# Side-chain swaps in a nanobody against a CRM domain protein

An arginine on a helix marked this site on the target, a CRM domain-containing protein from Thermoprotei, with glutamates and nonpolar side chains nearby. All structures and changes in binding described here were computed, not measured.

Target sequence: MREKKIRKVLHERPLIRIGKAGITEGLLSEVGRQLRIKGLVKVKVLRSFLRSYNRGTEDVAAEVARATEAEVIDVRGHVFVLRRVKKAG

Starting nanobody: QVQLQESGGGLVQAGGSLRLSCAASGSIASLLSVGWYRQAPGKQRELVAVIRRSGTSYADSVKGRFTISRDNAKNTVYLQMDSLRPEDTAVYYCNALLLRGILETYWGQGTQVTVSS

The predicted pose of the binder on its target:
Amino acid sequence: MREKKIRKVLHERPLIRIGKAGITEGLLSEVGRQLRIKGLVKVKVLRSFLRSYNRGTEDVAAEVARATEAEVIDVRGHVFVLRRVKKAG
Amino acid sequence: QVQLQESGGGLVQAGGSLRLSCAASGSIASLLSVGWYRQAPGKQRELVAVIRRSGTSYADSVKGRFTISRDNAKNTVYLQMDSLRPEDTAVYYCNALLLRGILETYWGQGTQVTVSS
């Protein structure tokens, strides 16, 4: 499986942060780019976002995953990891 | 503002069928996708089906039994639920994602589906 790749991503600092500006088009575009290039992306939800938008990290992860056609493979604290979805087959 | 109105829930025997509707109104020009979620008592809300311009997707638990579709003329999304099981009993929620500068999320009020054995 890809456990070594997931473990590597879990140890890296998140490249993408979601702050008070919200889940912007630019942010979604960058998430999509990282998924295309690396197949995985680590995202941090800043506390300023959580206070401003009254949404939890799990909800944000699910919504970003849905918007970028990805799957959520890890949620820890205010950080989540998405994986690119591939066609079966 | 976007308004979502669910309908079509009710009581049905196991093996039966229901069709849920989610009618969208208001500022929907930037609609990205519509999804159906469900929440059974004491359980976390789970995503059941999603429809967007690029296609559809389903939770493994409903694949082959549920079909999501849309009627653009009516701004309505449907969830056809066939071969219903008692474990499908839940409140079903319509959820819309819009991309309007930022990602916006809207929820309907929910509709109860009860499947009797």

Numbering runs sequentially along each chain, without an antibody scheme. Initially, the nanobody's Ser33, Tyr37 and Asn95 hydrogen-bonded to that arginine, target Arg66, while its third binding loop, CDR3, lay across target Ile23, Thr24, Glu25, Leu28, Glu63 and Ala67. Each step altered the working design, the best nanobody so far, and was judged against it.

Step 1. Leu32→Asn changed a CDR1 residue resting on target Ala67. The predicted outcome was an improvement, and the swap was kept. Asn32 still touched Ala67, although the nanobody's Arg52 lost its salt bridge to target Glu69. A smaller, polar side chain may suit this spot, but the contacts did not explain the gain.

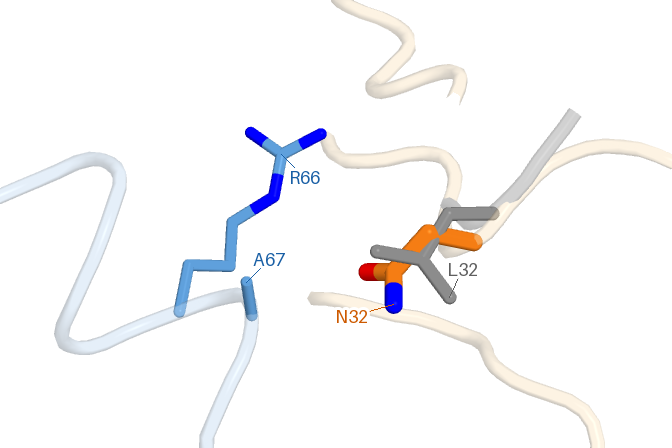
Leu32→Asn near target Arg66 and Ala67, with the old side chain gray, the new one orange and target residues blue. Dashes in these pictures mark polar contacts in a single prediction; a bond that most other predictions lack is treated as absent in the text.

Step 2. Arg52→His + Arg100→Ser + Thr105→Ser came together. Arg52 had touched target Glu69 and bonded to the Arg66 backbone, Arg100 had no steady partner, and Thr105 had hydrogen-bonded to target Glu63. The variant was a better predicted binder and became the working design. His52 stayed against Glu69, Ser105 only grazed Glu63, and the nanobody's Asn32 gained a hydrogen bond to the backbone of target Ala67. No single swap could be credited.

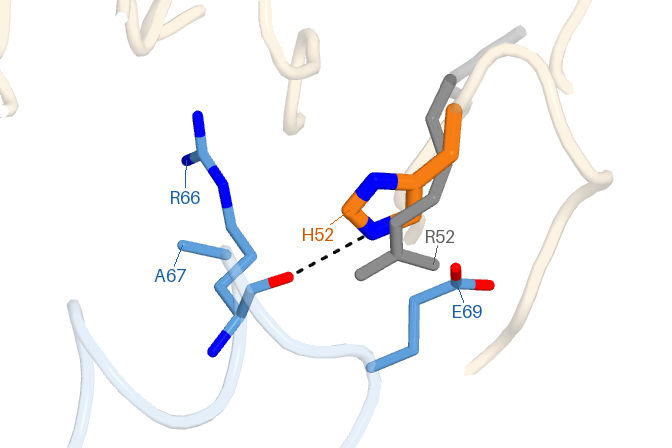
Arg52→His beside target Arg66, Ala67 and Glu69.

Step 3. Leu97→Arg replaced a CDR3 leucine lying against target Glu63 and Arg66. Modelled against the target, it showed a large loss in affinity. No reliable pose emerged, perhaps because a long, positive side chain crowded and repelled Arg66.

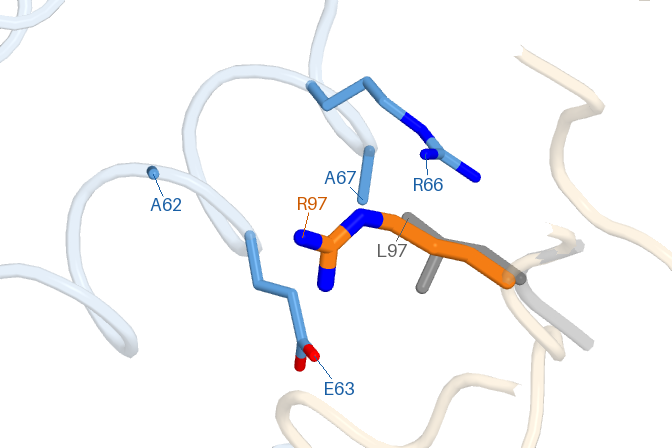
Leu97→Arg laid onto the earlier pose, near target Glu63, Arg66 and Ala67.

Step 4. Ser105→Asn enlarged the residue grazing target Glu63. The outcome for predicted binding was a large loss. Asn105 hydrogen-bonded to Glu63 and the nanobody's Ile102 reached target Ile23, but its Ser33 backbone and Val50 lost contact with target Arg66. The new bond probably came at the expense of the fit around the arginine.

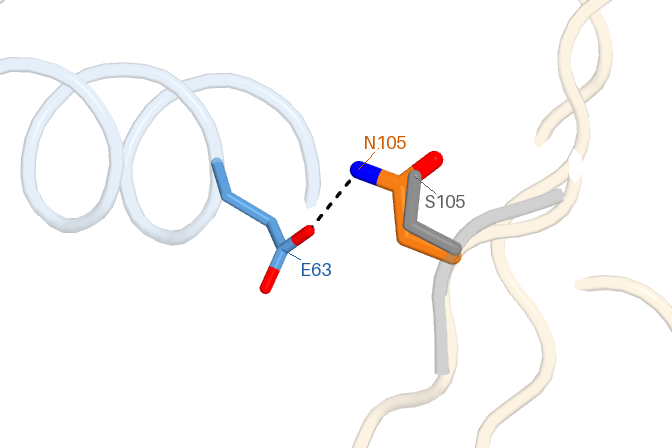
Ser105→Asn beside target Glu63.

Step 5. Leu97→Lys again replaced the leucine against target Glu63 and Arg66. This variant was predicted to bind far worse than the working design and could not be placed with confidence. As with arginine, a positive charge seemed a poor substitute for nonpolar packing beside Arg66.

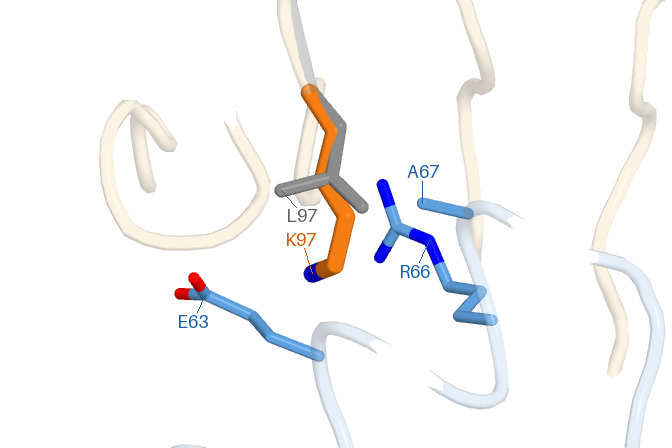
Leu97→Lys laid onto the earlier pose, near target Glu63, Arg66 and Ala67.

Step 6. Ser105→Val put a branched, nonpolar residue where serine brushed target Glu63. Computed affinity fell. Valine packed against Glu63, but the nanobody's Ser33 backbone and Val50 again let go of target Arg66. Since polar and nonpolar replacements shared this effect, size was the likelier cause.

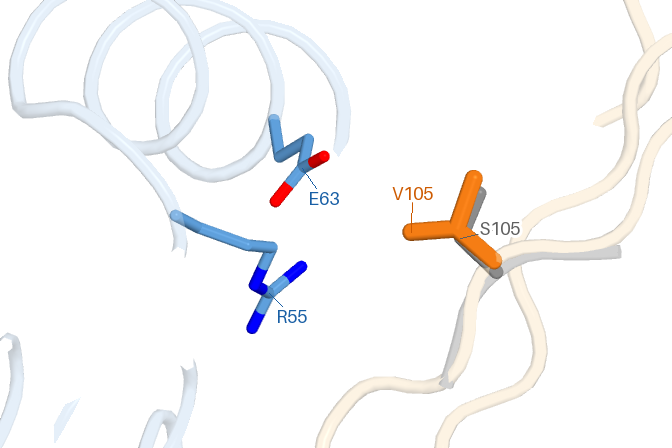
Ser105→Val with target Arg55 and Glu63.

Step 7. Asn32→Phe + Leu99→Arg + Gly101→Ala changed residues that met, respectively, target Ala67, target Glu25 and Leu28, and the Glu25 backbone. The predicted outcome was a large loss, with no dependable pose. Added bulk, a charge beside Leu28 or a less flexible loop could each have contributed.

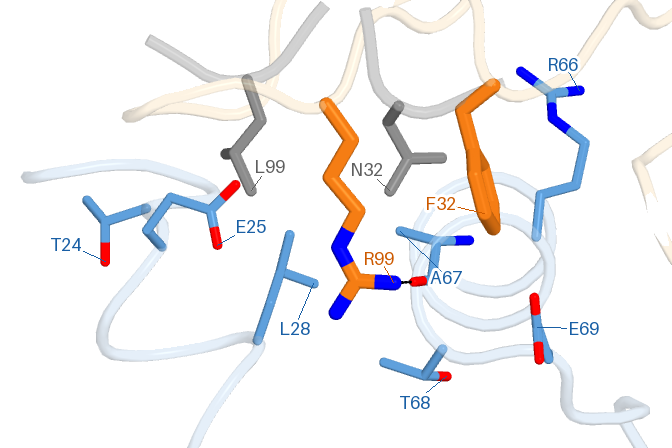
Leu99→Arg and Asn32→Phe with target Glu25, Leu28 and Ala67.

Step 8. Ile102→Phe + Leu103→Tyr + Ser105→Asn enlarged part of CDR3. Ile102 had touched target Thr24, Leu103 had nestled among target Ile23, Leu28, Glu63 and Ala67, and Ser105 had skimmed Glu63. The variant was a far worse predicted binder, and its placement was uncertain. Asn105 had already been harmful alone, so the rings could not be judged separately.

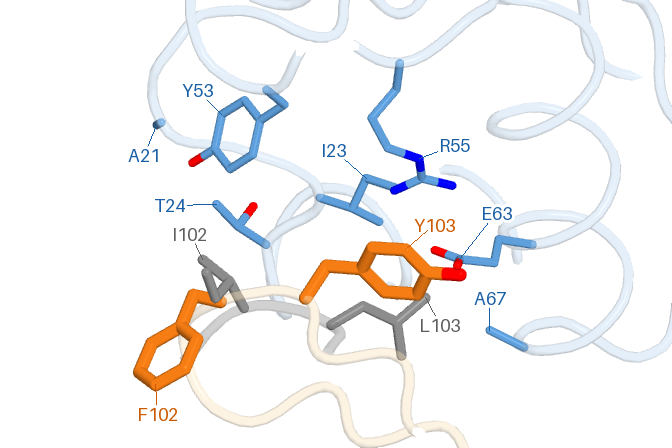
Leu103→Tyr and Ile102→Phe laid onto the earlier pose, near target Ile23, Thr24 and Ala67.

Step 9. Gly35→Ser + Leu99→Val + Ser105→Tyr altered a glycine just reaching target Arg66, the leucine on target Glu25 and Leu28, and the serine near target Glu63. Modelling gave a large loss in affinity and no trustworthy pose. Tyrosine may have been too big for position 105, though the other swaps could also have mattered.

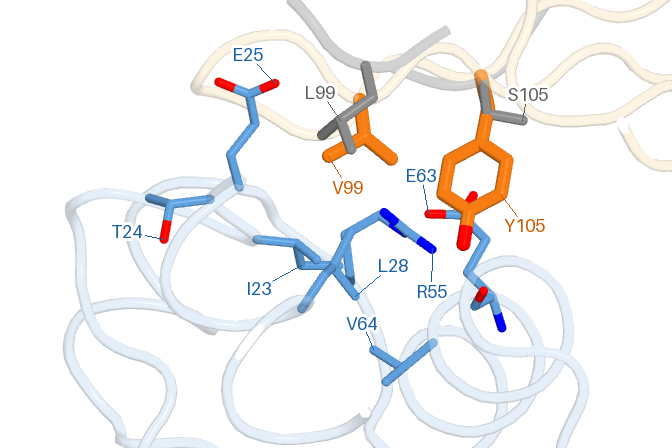
Ser105→Tyr and Leu99→Val laid onto the earlier pose, near target Glu25, Leu28 and Glu63.

Step 10. Leu103→Arg replaced the leucine that paired its backbone with target Ile23 and sat among Ile23, Leu28, Glu63 and Ala67. The computed outcome was a large loss, and the pose was unresolved. This mostly nonpolar patch probably could not repay the cost of stripping water from a charged group.

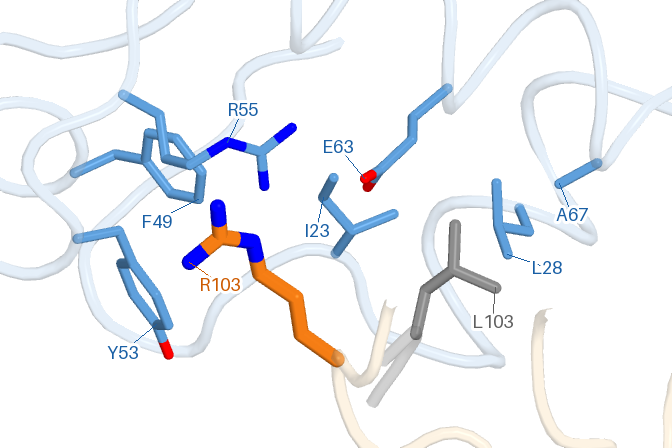
Leu103→Arg laid onto the earlier pose, among target Ile23, Leu28, Glu63 and Ala67.

Step 11. Gly35→Asp + His52→Asn + Ile102→Lys changed residues beside target Arg66, Glu69 and Thr24, respectively. The variant was expected to bind far worse, and no convincing pose was found. Aspartate can pair with arginine, but it may have lacked room here, and its effect was not isolated.

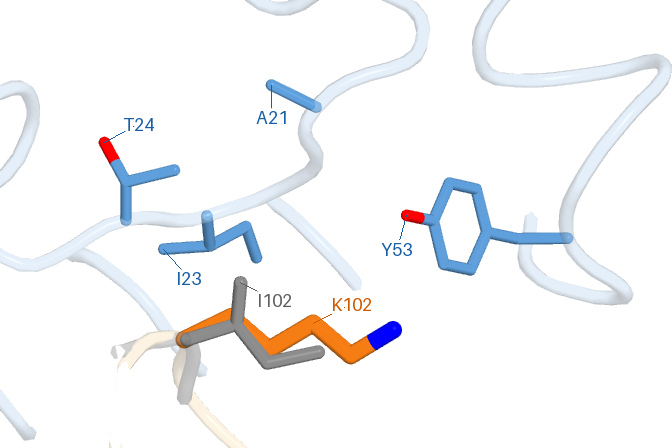
Ile102→Lys with target Ala21, Ile23 and Thr24.

Step 12. Leu98→Arg changed a CDR3 residue with no lasting hold on the target. Predicted affinity rose, and the swap joined the working design. Arg98 found no steady partner either, so contacts did not explain the result. Long-range attraction to the site's glutamates was one possibility.

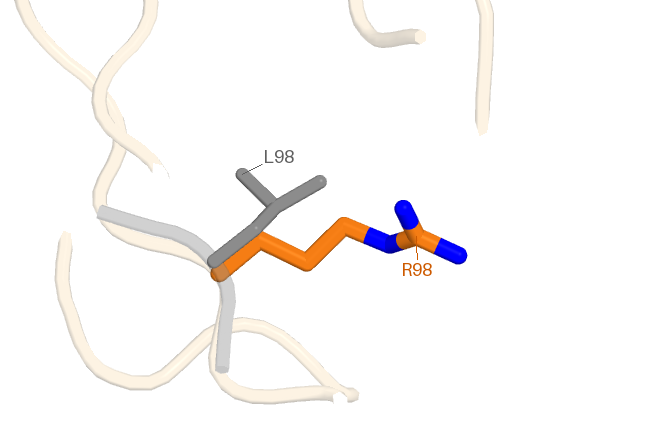
Leu98→Arg, with no target residue close enough to draw.

Step 13. Val34→Lys replaced a CDR1 residue in marginal contact with target Arg66. The outcome for modelled binding was a large loss. Lysine likewise only brushed Arg66, while the nanobody's Asn32 and Leu97 lost their contacts with target Ala67. The valine may have helped to position those neighbors.

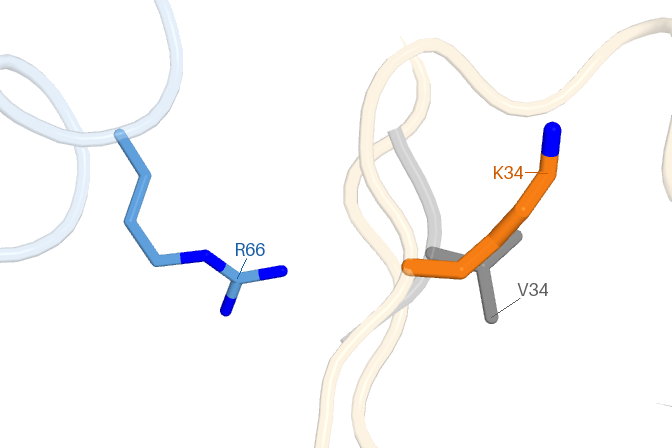
Val34→Lys near target Arg66.

Step 14. His52→Gly removed a CDR2 side chain that lay on target Glu69 and hydrogen-bonded to the target's Arg66 backbone. The variant was a worse predicted binder. Gly52 made no stable contact, the nanobody's Ser33 lost its backbone bond to Arg66, and its Leu97 left target Ala67. New contacts from its Leu47 to Arg66 and its Ser105 to target Glu63 apparently did not compensate.

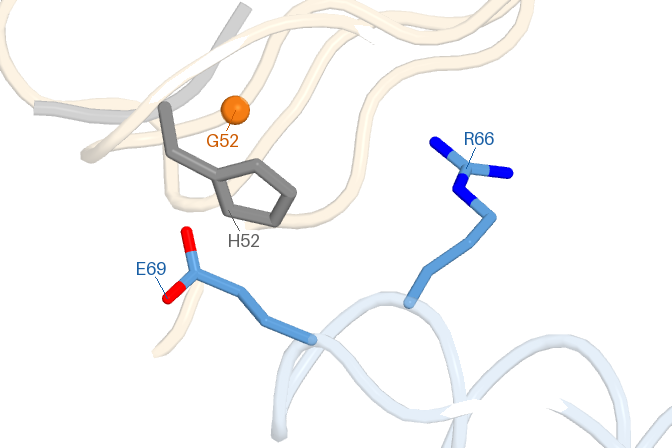
His52→Gly with target Arg66 and Glu69.

Step 15. Ser33→Glu + Asn95→Ala + Leu103→Trp replaced hydrogen-bond partners of target Arg66 and the leucine against target Ile23 and Leu28. Computed affinity dropped steeply, leaving no credible pose. Both the polar network and the nonpolar fit may have suffered, in unknown shares.

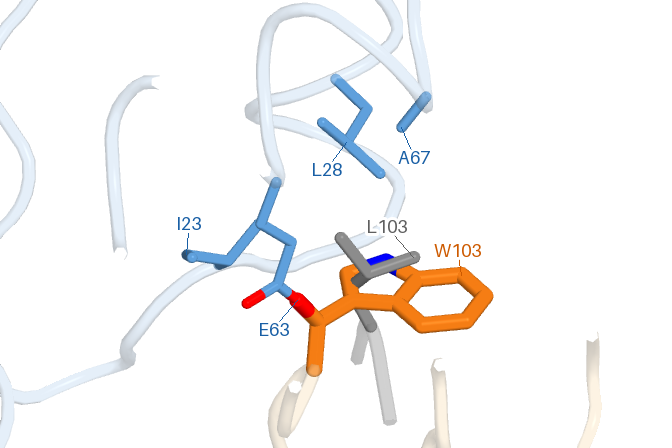
Leu103→Trp among target Ile23, Leu28, Glu63 and Ala67.

Step 16. Gly35→Asn added a side chain where glycine scarcely met target Arg66. The predicted outcome was a large loss. Asn35 pressed on Arg66, the pose shifted, and the nanobody's Ser33 and Tyr37 lost their hydrogen bonds to that arginine. Glycine had probably served by leaving space.

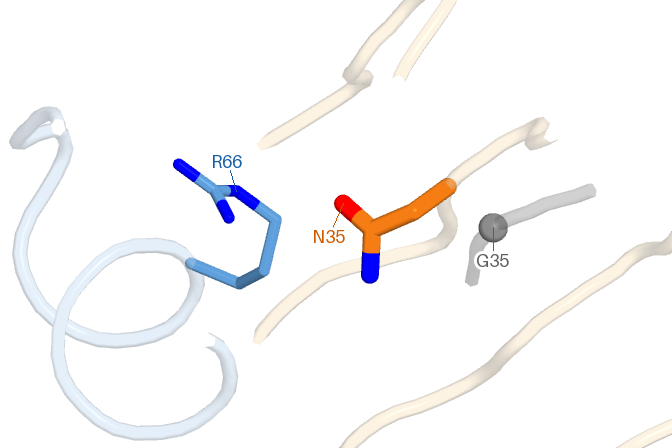
Gly35→Asn beside target Arg66.

Step 17. Leu97→Arg recurred, now alongside the nanobody's Arg98, replacing a leucine that touched target Glu63, Arg66 and Ala67. The variant was a far worse binder in the prediction, again without a reliable pose. The contrast with step 12 suggested that arginine's value depended on whether it faced the target's own arginine.

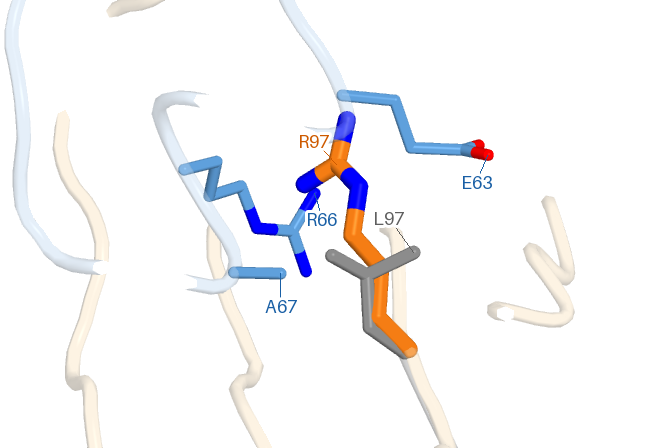
Leu97→Arg laid onto the earlier pose, beside target Glu63, Arg66 and Ala67.

Step 18. His52→Lys + Leu97→Arg + Ile102→Ser changed the histidine at target Arg66 and Glu69, that same leucine, and an isoleucine skimming target Ala21, Ile23 and Thr24. Modelled affinity fell sharply, and no firm placement emerged. Arg97 alone could have accounted for this, leaving the other swaps unjudged.

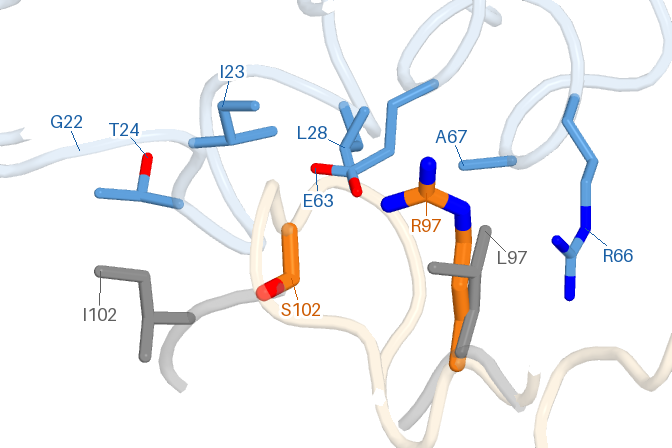
Ile102→Ser and Leu97→Arg laid onto the earlier pose, near target Ile23, Thr24, Glu63 and Arg66.

The best design came from step 12 and carried Leu32→Asn + Arg52→His + Leu98→Arg + Arg100→Ser + Thr105→Ser. It was predicted to bind far better than the start, with a confidently modelled interface.

Final nanobody: QVQLQESGGGLVQAGGSLRLSCAASGSIASLNSVGWYRQAPGKQRELVAVIHRSGTSYADSVKGRFTISRDNAKNTVYLQMDSLRPEDTAVYYCNALRLSGILESYWGQGTQVTVSS

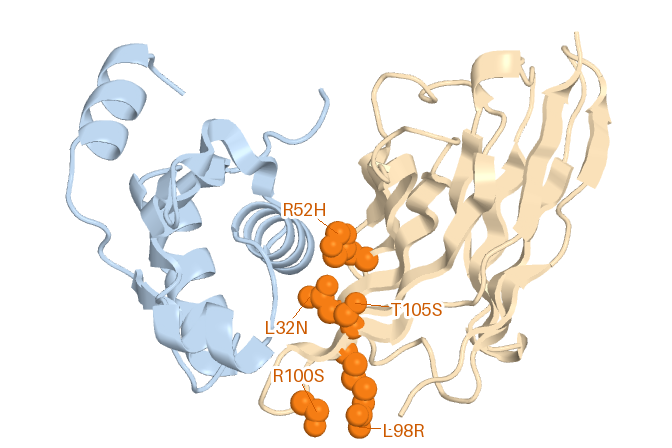
The final complex, with the target pale blue, the nanobody pale orange and side chains differing from the start as orange spheres.

The predictions favored a binder that surrounded target Arg66 with neutral hydrogen-bond partners (Ser33, Tyr37 and Asn95), nonpolar packing (Val50 and Leu97) and the space left by Gly35. Nearby, its Asn32 held target Ala67, while its His52 and Ser54 met target Glu69. In CDR3, the favored design kept leucines at 99 and 103 against the patch around target Leu28, with backbone bonds from Gly101 and Leu103 to target Glu25 and Ile23. Position 105 did best with a small serine, and arginine helped at 98, away from direct contact.

The predictions disfavored positive charge at binder positions 34, 97 and 103, added bulk at 35 or 105, and removal of the side chain at 52. Even swaps that gained a local contact fared worse when they loosened the surrounding hold on target Arg66.